# Fitting a Minibinder to GTP-Binding Protein 8

An aspartate stands out on a helix of the target, GTP-binding protein 8 from Agaricomycetes, where it meets a leucine, a lysine and a tyrosine of a 64-residue minibinder. Every structure and binding effect described here is a computer prediction, not a measurement.

Target sequence: MMSFSATTRHVSPAGLRHLARRHASSSSATSKVFADPKSAEFLAAAATASSIPRLHGLPEVIVTGRANVGKSTLLNAVLGRRNLLNTSKKPGRTQTLNFYRVGSPPGHLVLVDAPGYGSRGRPEWGELFDYYVQNRAELRRVYILFHAKHGLNEVDRMMLSSLDEQCQASAGLKFTVQGIITKVDTLRDSELSKAIKSIQKDIFDAAPTCLPPIITSALEQPHYGVDQVRQSILEACGLGKAETKVYRPP

Starting binder: ETEEEKIIVQEVLVMKLRGKLKHLEGEDAEEAQDYFDQLDDAIENGDEAAFERVYAELKERFLR

Folding the sequences together gives this model.
Amino acid sequence: MMSFSATTRHVSPAGLRHLARRHASSSSATSKVFADPKSAEFLAAAATASSIPRLHGLPEVIVTGRANVGKSTLLNAVLGRRNLLNTSKKPGRTQTLNFYRVGSPPGHLVLVDAPGYGSRGRPEWGELFDYYVQNRAELRRVYILFHAKHGLNEVDRMMLSSLDEQCQASAGLKFTVQGIITKVDTLRDSELSKAIKSIQKDIFDAAPTCLPPIITSALEQPHYGVDQVRQSILEACGLGKAETKVYRPP
Amino acid sequence: ETEEEKIIVQEVLVMKLRGKLKHLEGEDAEEAQDYFDQLDDAIENGDEAAFERVYAELKERFLR
């Protein structure tokens, strides 16, 4: 990827977003933390607030979204695994928060997989999710996924607004929120710009403090945006800071 | 509309085209890779006209 050298060629063509081909230390850090897919392991499932495990200080990120946004597919791609997160075709969705260690023991971070929500909102697990977000000291970022072809519905907007309000209540010090747009490969070429722009606007309208969404496709090769998700997770967890461009701010 | 949005769209278009052409082998794969290198260069340089021209040529050559 690259990297947005273009608009920021002034910071050198390696650029800021640099996001992309410009991958210096942060690319190296991404490789190390996610480099051994076999080191990622399921740790625990929590169905209640009391069953949320103590994991002794590893930074955490949590991922949610509507059912069918392709959450498990994306997360397996991020981890380099085919089936670590269950993509079962059978009904009977899990109503638990599922905790995965990334890296060999003791690990580098924890990825928390929340159940997908439906068009009727979030039944009992919604309270568990809210409790986790409000109380988990290790939480660094909430990722919420949106299917590129479907955009946001009202439940998505309510989720974003609720997360934005909670993030603002802590003045952003506890966690940040970021969207991920999934399955962009399902859009016709002529629809790409409009769909991405529309979803970005809808996210901003519902959650102005939400970080810009990451655009992804992860079902079949070639993938797109998966390294950007890895990099975002590392940044959220304080593991991916690059030193390739050193500034001396006033 | 923004420069960043244009680049994302271009990169997604290239990703989709790579998927459609992943079956190519031998000299065809080498030729396609040269086109993809030109597309990557056009994106990096912000050259929309070059991107559109090379993108159309690649599709015409291998997808009709």

That aspartate is Asp189, and its binder partners are Leu13, Lys16 and Tyr55. The binder's first helix supplies most of the interface, laying Ile8, Val9, Val12 and Met15 across a largely nonpolar target surface that includes Val184, Leu192, Ile215, Pro222 and Tyr224. Each candidate carries one swap and is compared with the template, the best design so far.

## 1. Arginine in place of Gly19

Arginine in place of the binder's Gly19 is strongly favored by the calculation. The glycine, in the first helix, only grazes target Pro222. Arginine forms a salt bridge with target Asp185 and engages the target's nearby loop, hydrogen bonding to the Ser217 side chain and the backbone of Ser217, Glu220 and Pro222, and resting against the last two.

Its long, positively charged side chain, rich in hydrogen-bond donors, seems well matched to this cluster of oxygens. The binder shifts, and its Met15 leaves target Pro222. This candidate becomes the template.

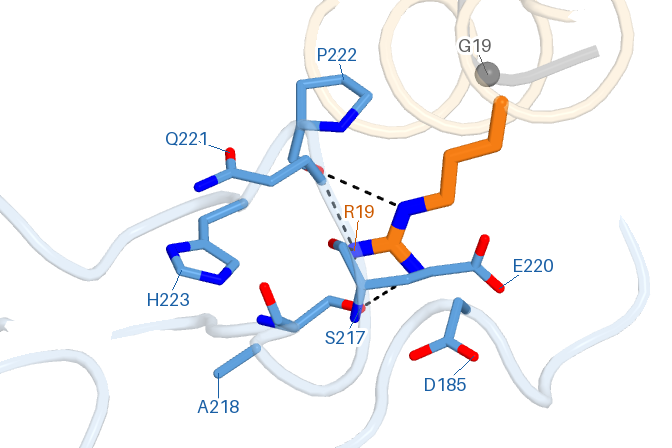
Arginine (orange) replaces Gly19 (gray), with target residues including Asp185, Ser217, Glu220 and Pro222 in blue. Each close-up shows one of several predicted models, with close polar atoms joined by dashes; some don't hold up in repeat predictions, and the text doesn't count them.

## 2. Arginine in place of Leu13

The calculation favors arginine in place of Leu13. From the first helix, leucine touches target Asp189 and Leu192. Arginine gives up Leu192 but stays against Asp189 and adds a salt bridge to it, while binder Met15 regains target Pro222. A positive charge is probably a better neighbor for the carboxylate than a hydrocarbon is. The template now carries both Arg13 and Arg19.

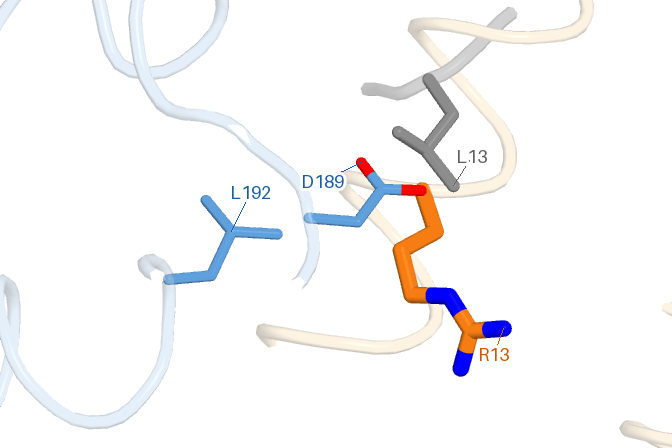
Arginine in place of Leu13, beside target Asp189 and Leu192.

## 3. Isoleucine in place of Arg18

Isoleucine in place of Arg18 is neither favored nor disfavored. Either residue at this first-helix position contacts target Pro222, and isoleucine also reaches the target's Leu16 and His18. As the binder repositions, its Glu11 forms a salt bridge with target Arg22, its Phe36 meets target Leu16, and its Met15 loses Pro222. The added contacts bring no net predicted benefit, so Arg18 stays.

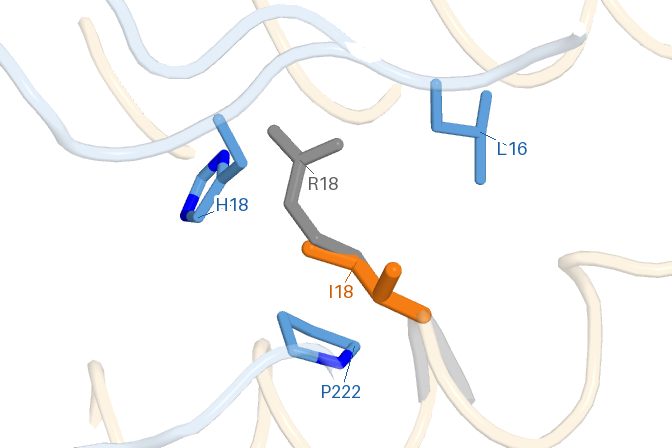
Isoleucine in place of Arg18 near target Leu16, His18 and Pro222, with the old binder overlaid on the new pose.

## 4. Glutamate in place of Gln33

The calculation is essentially indifferent to glutamate in place of Gln33. Neither side chain at this second-helix position keeps a contact with the target, so the new charge presumably has little to act on. The template is unchanged.

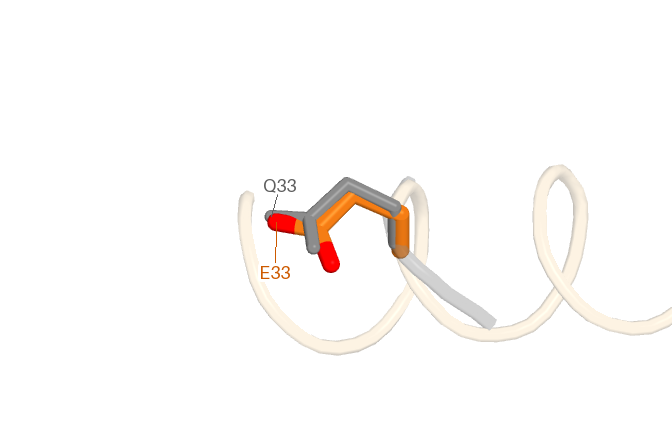
Glutamate in place of Gln33, with no target residue near enough to draw.

## 5. Methionine in place of Lys16

Methionine in place of Lys16 is disfavored. This first-helix lysine lies against target Asp185, donates a hydrogen bond to the backbone of Leu187 and pairs with Asp189. Methionine retains the Asp185 contact but loses both polar interactions. In the shifted complex, both it and binder Arg13 touch target Leu192, which apparently cannot make up for the missing ammonium group. Lys16 is kept.

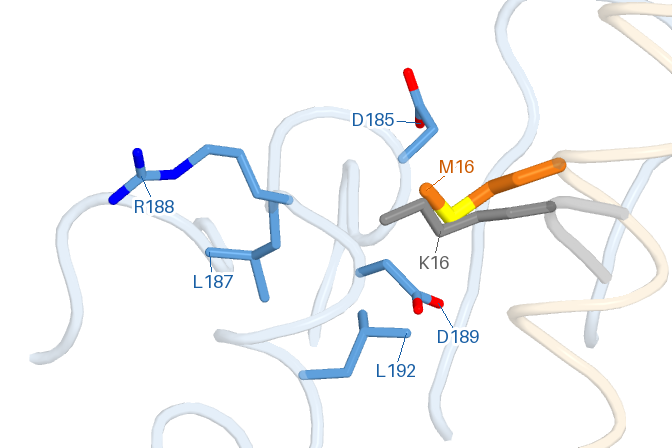
Methionine in place of Lys16, among target Asp185, Leu187, Asp189 and Leu192.

## 6. Methionine in place of Ile8

With methionine in place of Ile8, the prediction hardly moves. Isoleucine, early in the first helix, sits against target Ile215. The longer methionine extends to target Ile196 as well, and the binder adjusts its position. Either hydrophobic side chain seems adequate for this patch, and the template retains Ile8.

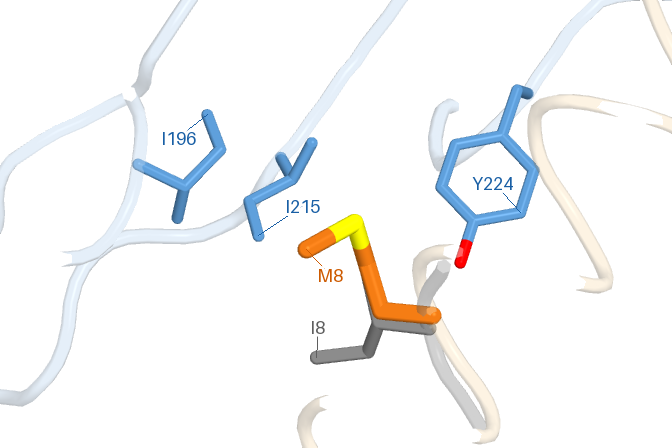
Methionine in place of Ile8, facing target Ile196, Ile215 and Tyr224.

## 7. Histidine in place of Arg19

The calculation disfavors histidine in place of Arg19. Histidine still engages the target loop, touching Leu219 and hydrogen bonding to the backbone of Glu220 and Gln221, but the links to Asp185, Ser217 and Pro222 disappear. The binder moves: its Met15 meets target Asp185, while its Lys22 loses a salt bridge to target Glu220 and a hydrogen bond to the Gln221 backbone.

Shorter and mostly neutral, histidine probably cannot span the aspartate and the loop together. Arg19 remains.

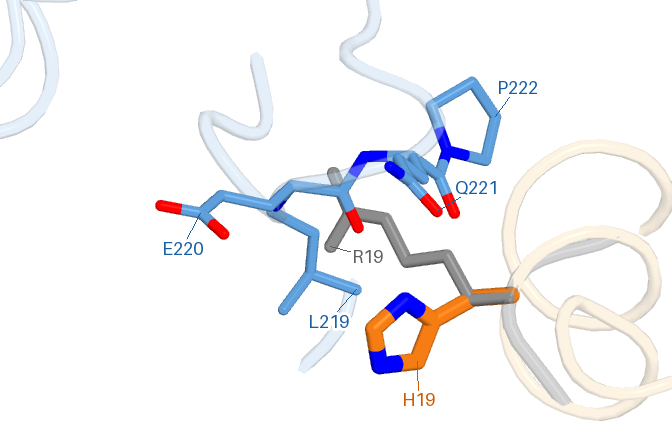
Histidine in place of Arg19 beside target Leu219 through Pro222, with the old binder superimposed on the new pose.

## 8. Glutamine in place of Arg19

Glutamine in place of Arg19 is also disfavored. It preserves the hydrogen bonds to the target backbone at Glu220 and Pro222, but loses those to Ser217 and the salt bridge with Asp185. Binder Lys22 again lets go of target Gln221. A neutral amide appears to do only part of arginine's job, and the swap is dropped.

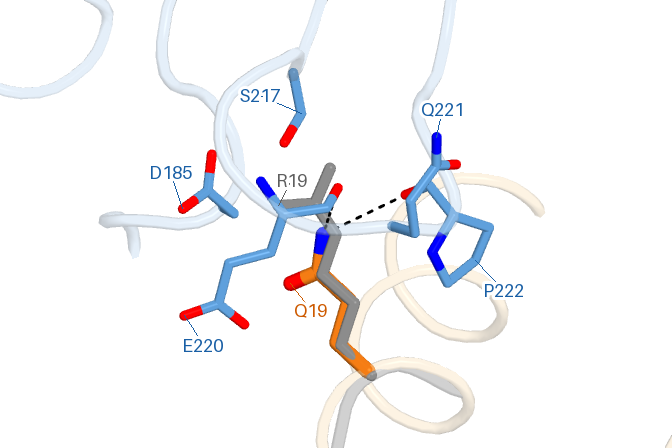
Glutamine in place of Arg19 near target Asp185, Ser217, Glu220 and Pro222, with the old binder laid over the new pose.

## 9. Phenylalanine in place of Arg13

Phenylalanine in place of Arg13 is strongly disfavored by the calculation. The ring contacts target Asp189 and Leu192, as the original leucine does, while the salt bridge vanishes and binder Met15 parts from target Pro222. Both nonpolar residues thus fare worse than arginine. A bulky ring may also shield the carboxylate from water, though the contacts alone do not explain the size of the penalty. The template keeps Arg13.

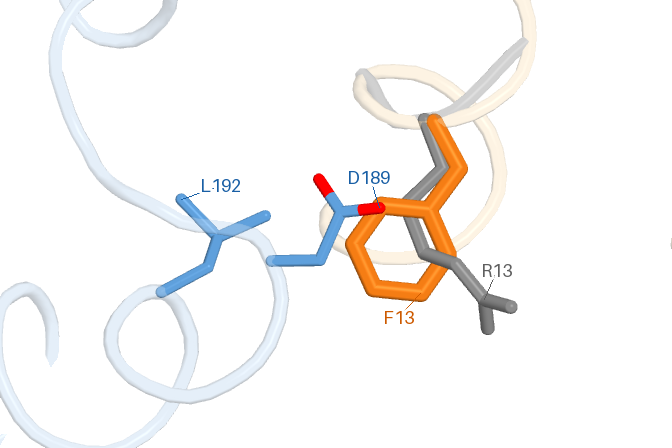
Phenylalanine in place of Arg13 against target Asp189 and Leu192, with the old binder overlaid on the new pose.

## 10. Proline in place of Asp41

Proline in place of Asp41 comes out about level with the template. Neither residue has a lasting target contact, although elsewhere binder Glu1 gains a hydrogen bond to target Ser193. Proline often disrupts helices, yet no clear cost emerges at this point in the second helix. Asp41 stays.

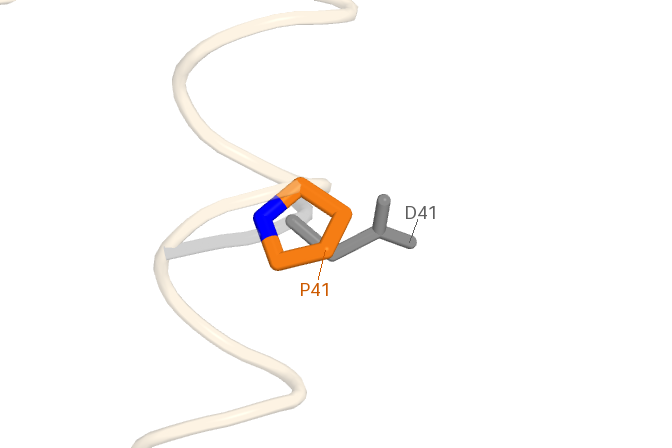
Proline in place of Asp41, with the old binder superimposed on the new pose and no target residue close enough to show.

## 11. Asparagine in place of Lys16

The candidate with asparagine in place of Lys16 is disfavored. Asparagine only brushes target Asp185 and Asp189, without lysine's salt bridge or its hydrogen bond to the Leu187 backbone. The binder shifts, and its Met15 loses target Pro222. Taken with the methionine result, this suggests that neither length nor polarity suffices alone, and that the position needs a positive charge with reach. Lys16 is retained.

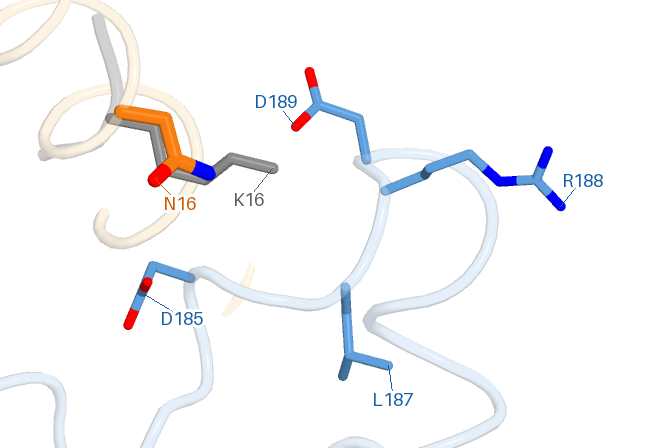
Asparagine in place of Lys16, near target Asp185, Leu187, Arg188 and Asp189.

## 12. Glycine in place of Arg19

Glycine in place of Arg19, a return to the starting residue, is strongly disfavored. The network with target Asp185, Ser217, Glu220 and Pro222 dwindles to a faint touch on Pro222. The binder moves, and its Lys22 loses the hydrogen bond to target Gln221. Histidine and glutamine probably cost less because they keep some bonds to the loop. Arg19 stays in the template.

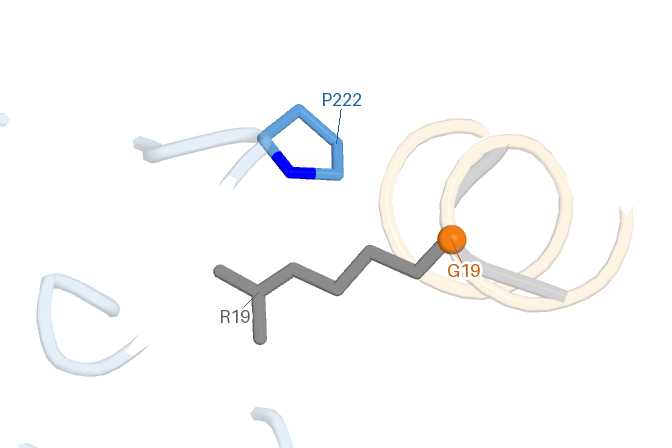
Glycine in place of Arg19 beside target Pro222, with the old binder laid over the new pose.

## 13. Leucine in place of Ile8

Leucine in place of Ile8 draws no clear preference from the calculation. It keeps target Ile215 and adds Leu192, Ile196 and Tyr224, while the binder resettles and its Met15 slips off target Pro222. As with methionine, wider hydrophobic contact yields no predicted gain, suggesting that isoleucine already serves this patch well enough. The swap is not carried forward.

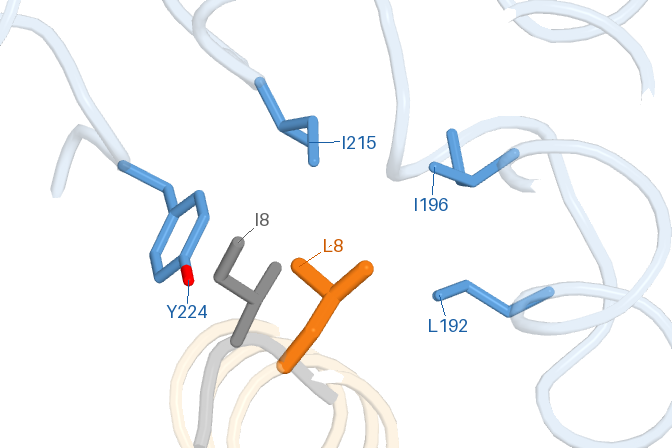
Leucine in place of Ile8, among target Leu192, Ile196, Ile215 and Tyr224.

## 14. Threonine in place of Glu44

Threonine in place of Glu44 makes no appreciable difference. The second-helix glutamate leans on target His18, whereas threonine, in a shifted complex, has no persistent partner. The His18 contact therefore seems to contribute little. The template stands.

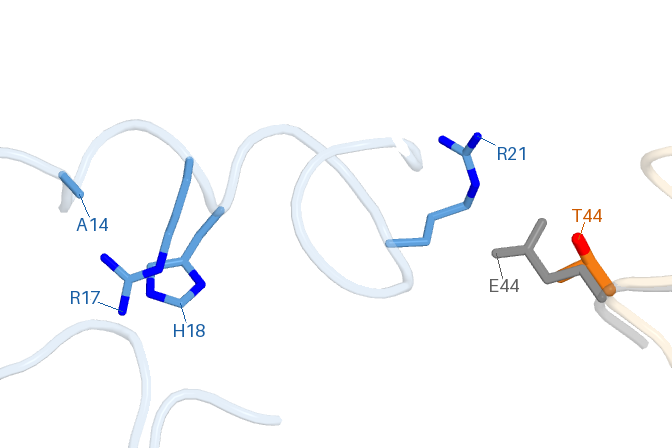
Threonine in place of Glu44, with target Ala14, Arg17, His18 and Arg21.

## 15. Aspartate in place of Glu44

Aspartate in place of Glu44 is neither favored nor disfavored by the calculation. The binder shifts, and the shorter acid trades target His18 for contact and a salt bridge with target Arg22. An ion pair away from the main interface may gain little over leaving both charges in water. Glu44 is kept.

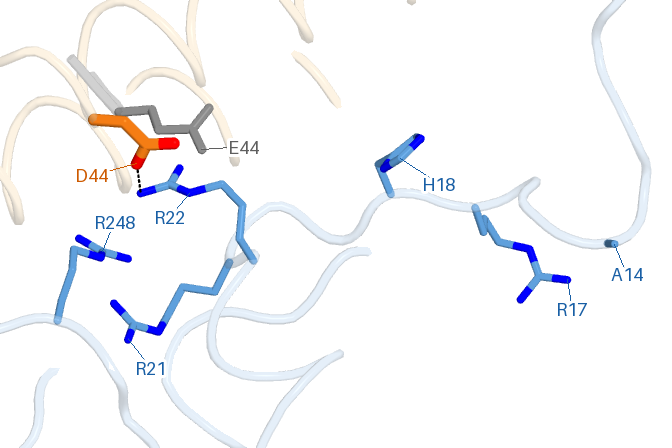
Aspartate in place of Glu44, with target residues including Arg17, His18, Arg21 and Arg22.

## The resulting design

The best design is the second candidate, with arginines in place of Leu13 and Gly19. The calculation strongly favors it over the starting binder, and its interface is predicted with confidence.

Final binder: ETEEEKIIVQEVRVMKLRRKLKHLEGEDAEEAQDYFDQLDDAIENGDEAAFERVYAELKERFLR

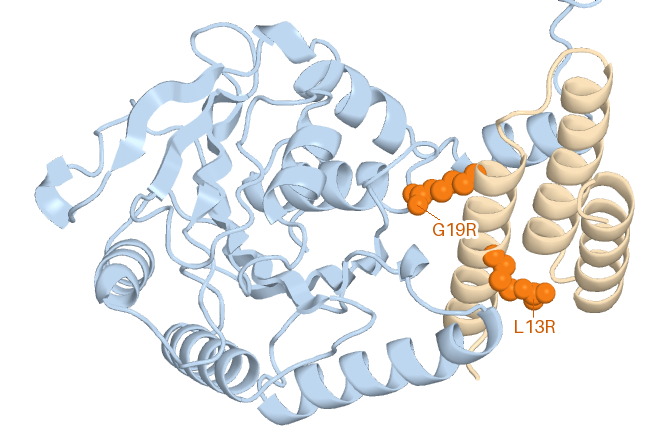
The final complex, with the target pale blue, the binder pale orange, and the changed side chains, Arg13 and Arg19, as orange spheres.

## What the target asks of a binder

The predictions favor a helix that presents long, positively charged side chains to target Asp185, Asp189 and nearby backbone oxygens. At binder position 19, arginine joins Asp185 to the loop from Ser217 to Pro222. At position 16, lysine links Asp189 and the Leu187 backbone, and at position 13, arginine pairs with Asp189. Alongside them, binder Val9, Val12 and Met15 cover nonpolar surface in the model, although no swap tests them, and position 8 accepts isoleucine, leucine or methionine about equally.

The choices to avoid, according to the calculation, are glycine, histidine or glutamine at 19, methionine or asparagine at 16, and nonpolar residues at 13, especially phenylalanine. The swaps tried at 18, 33, 41 and 44 change little, even when they add contacts. Predicted binding appears to depend most on placing charge and hydrogen-bond donors within reach of the target's acidic patch and its neighboring loop.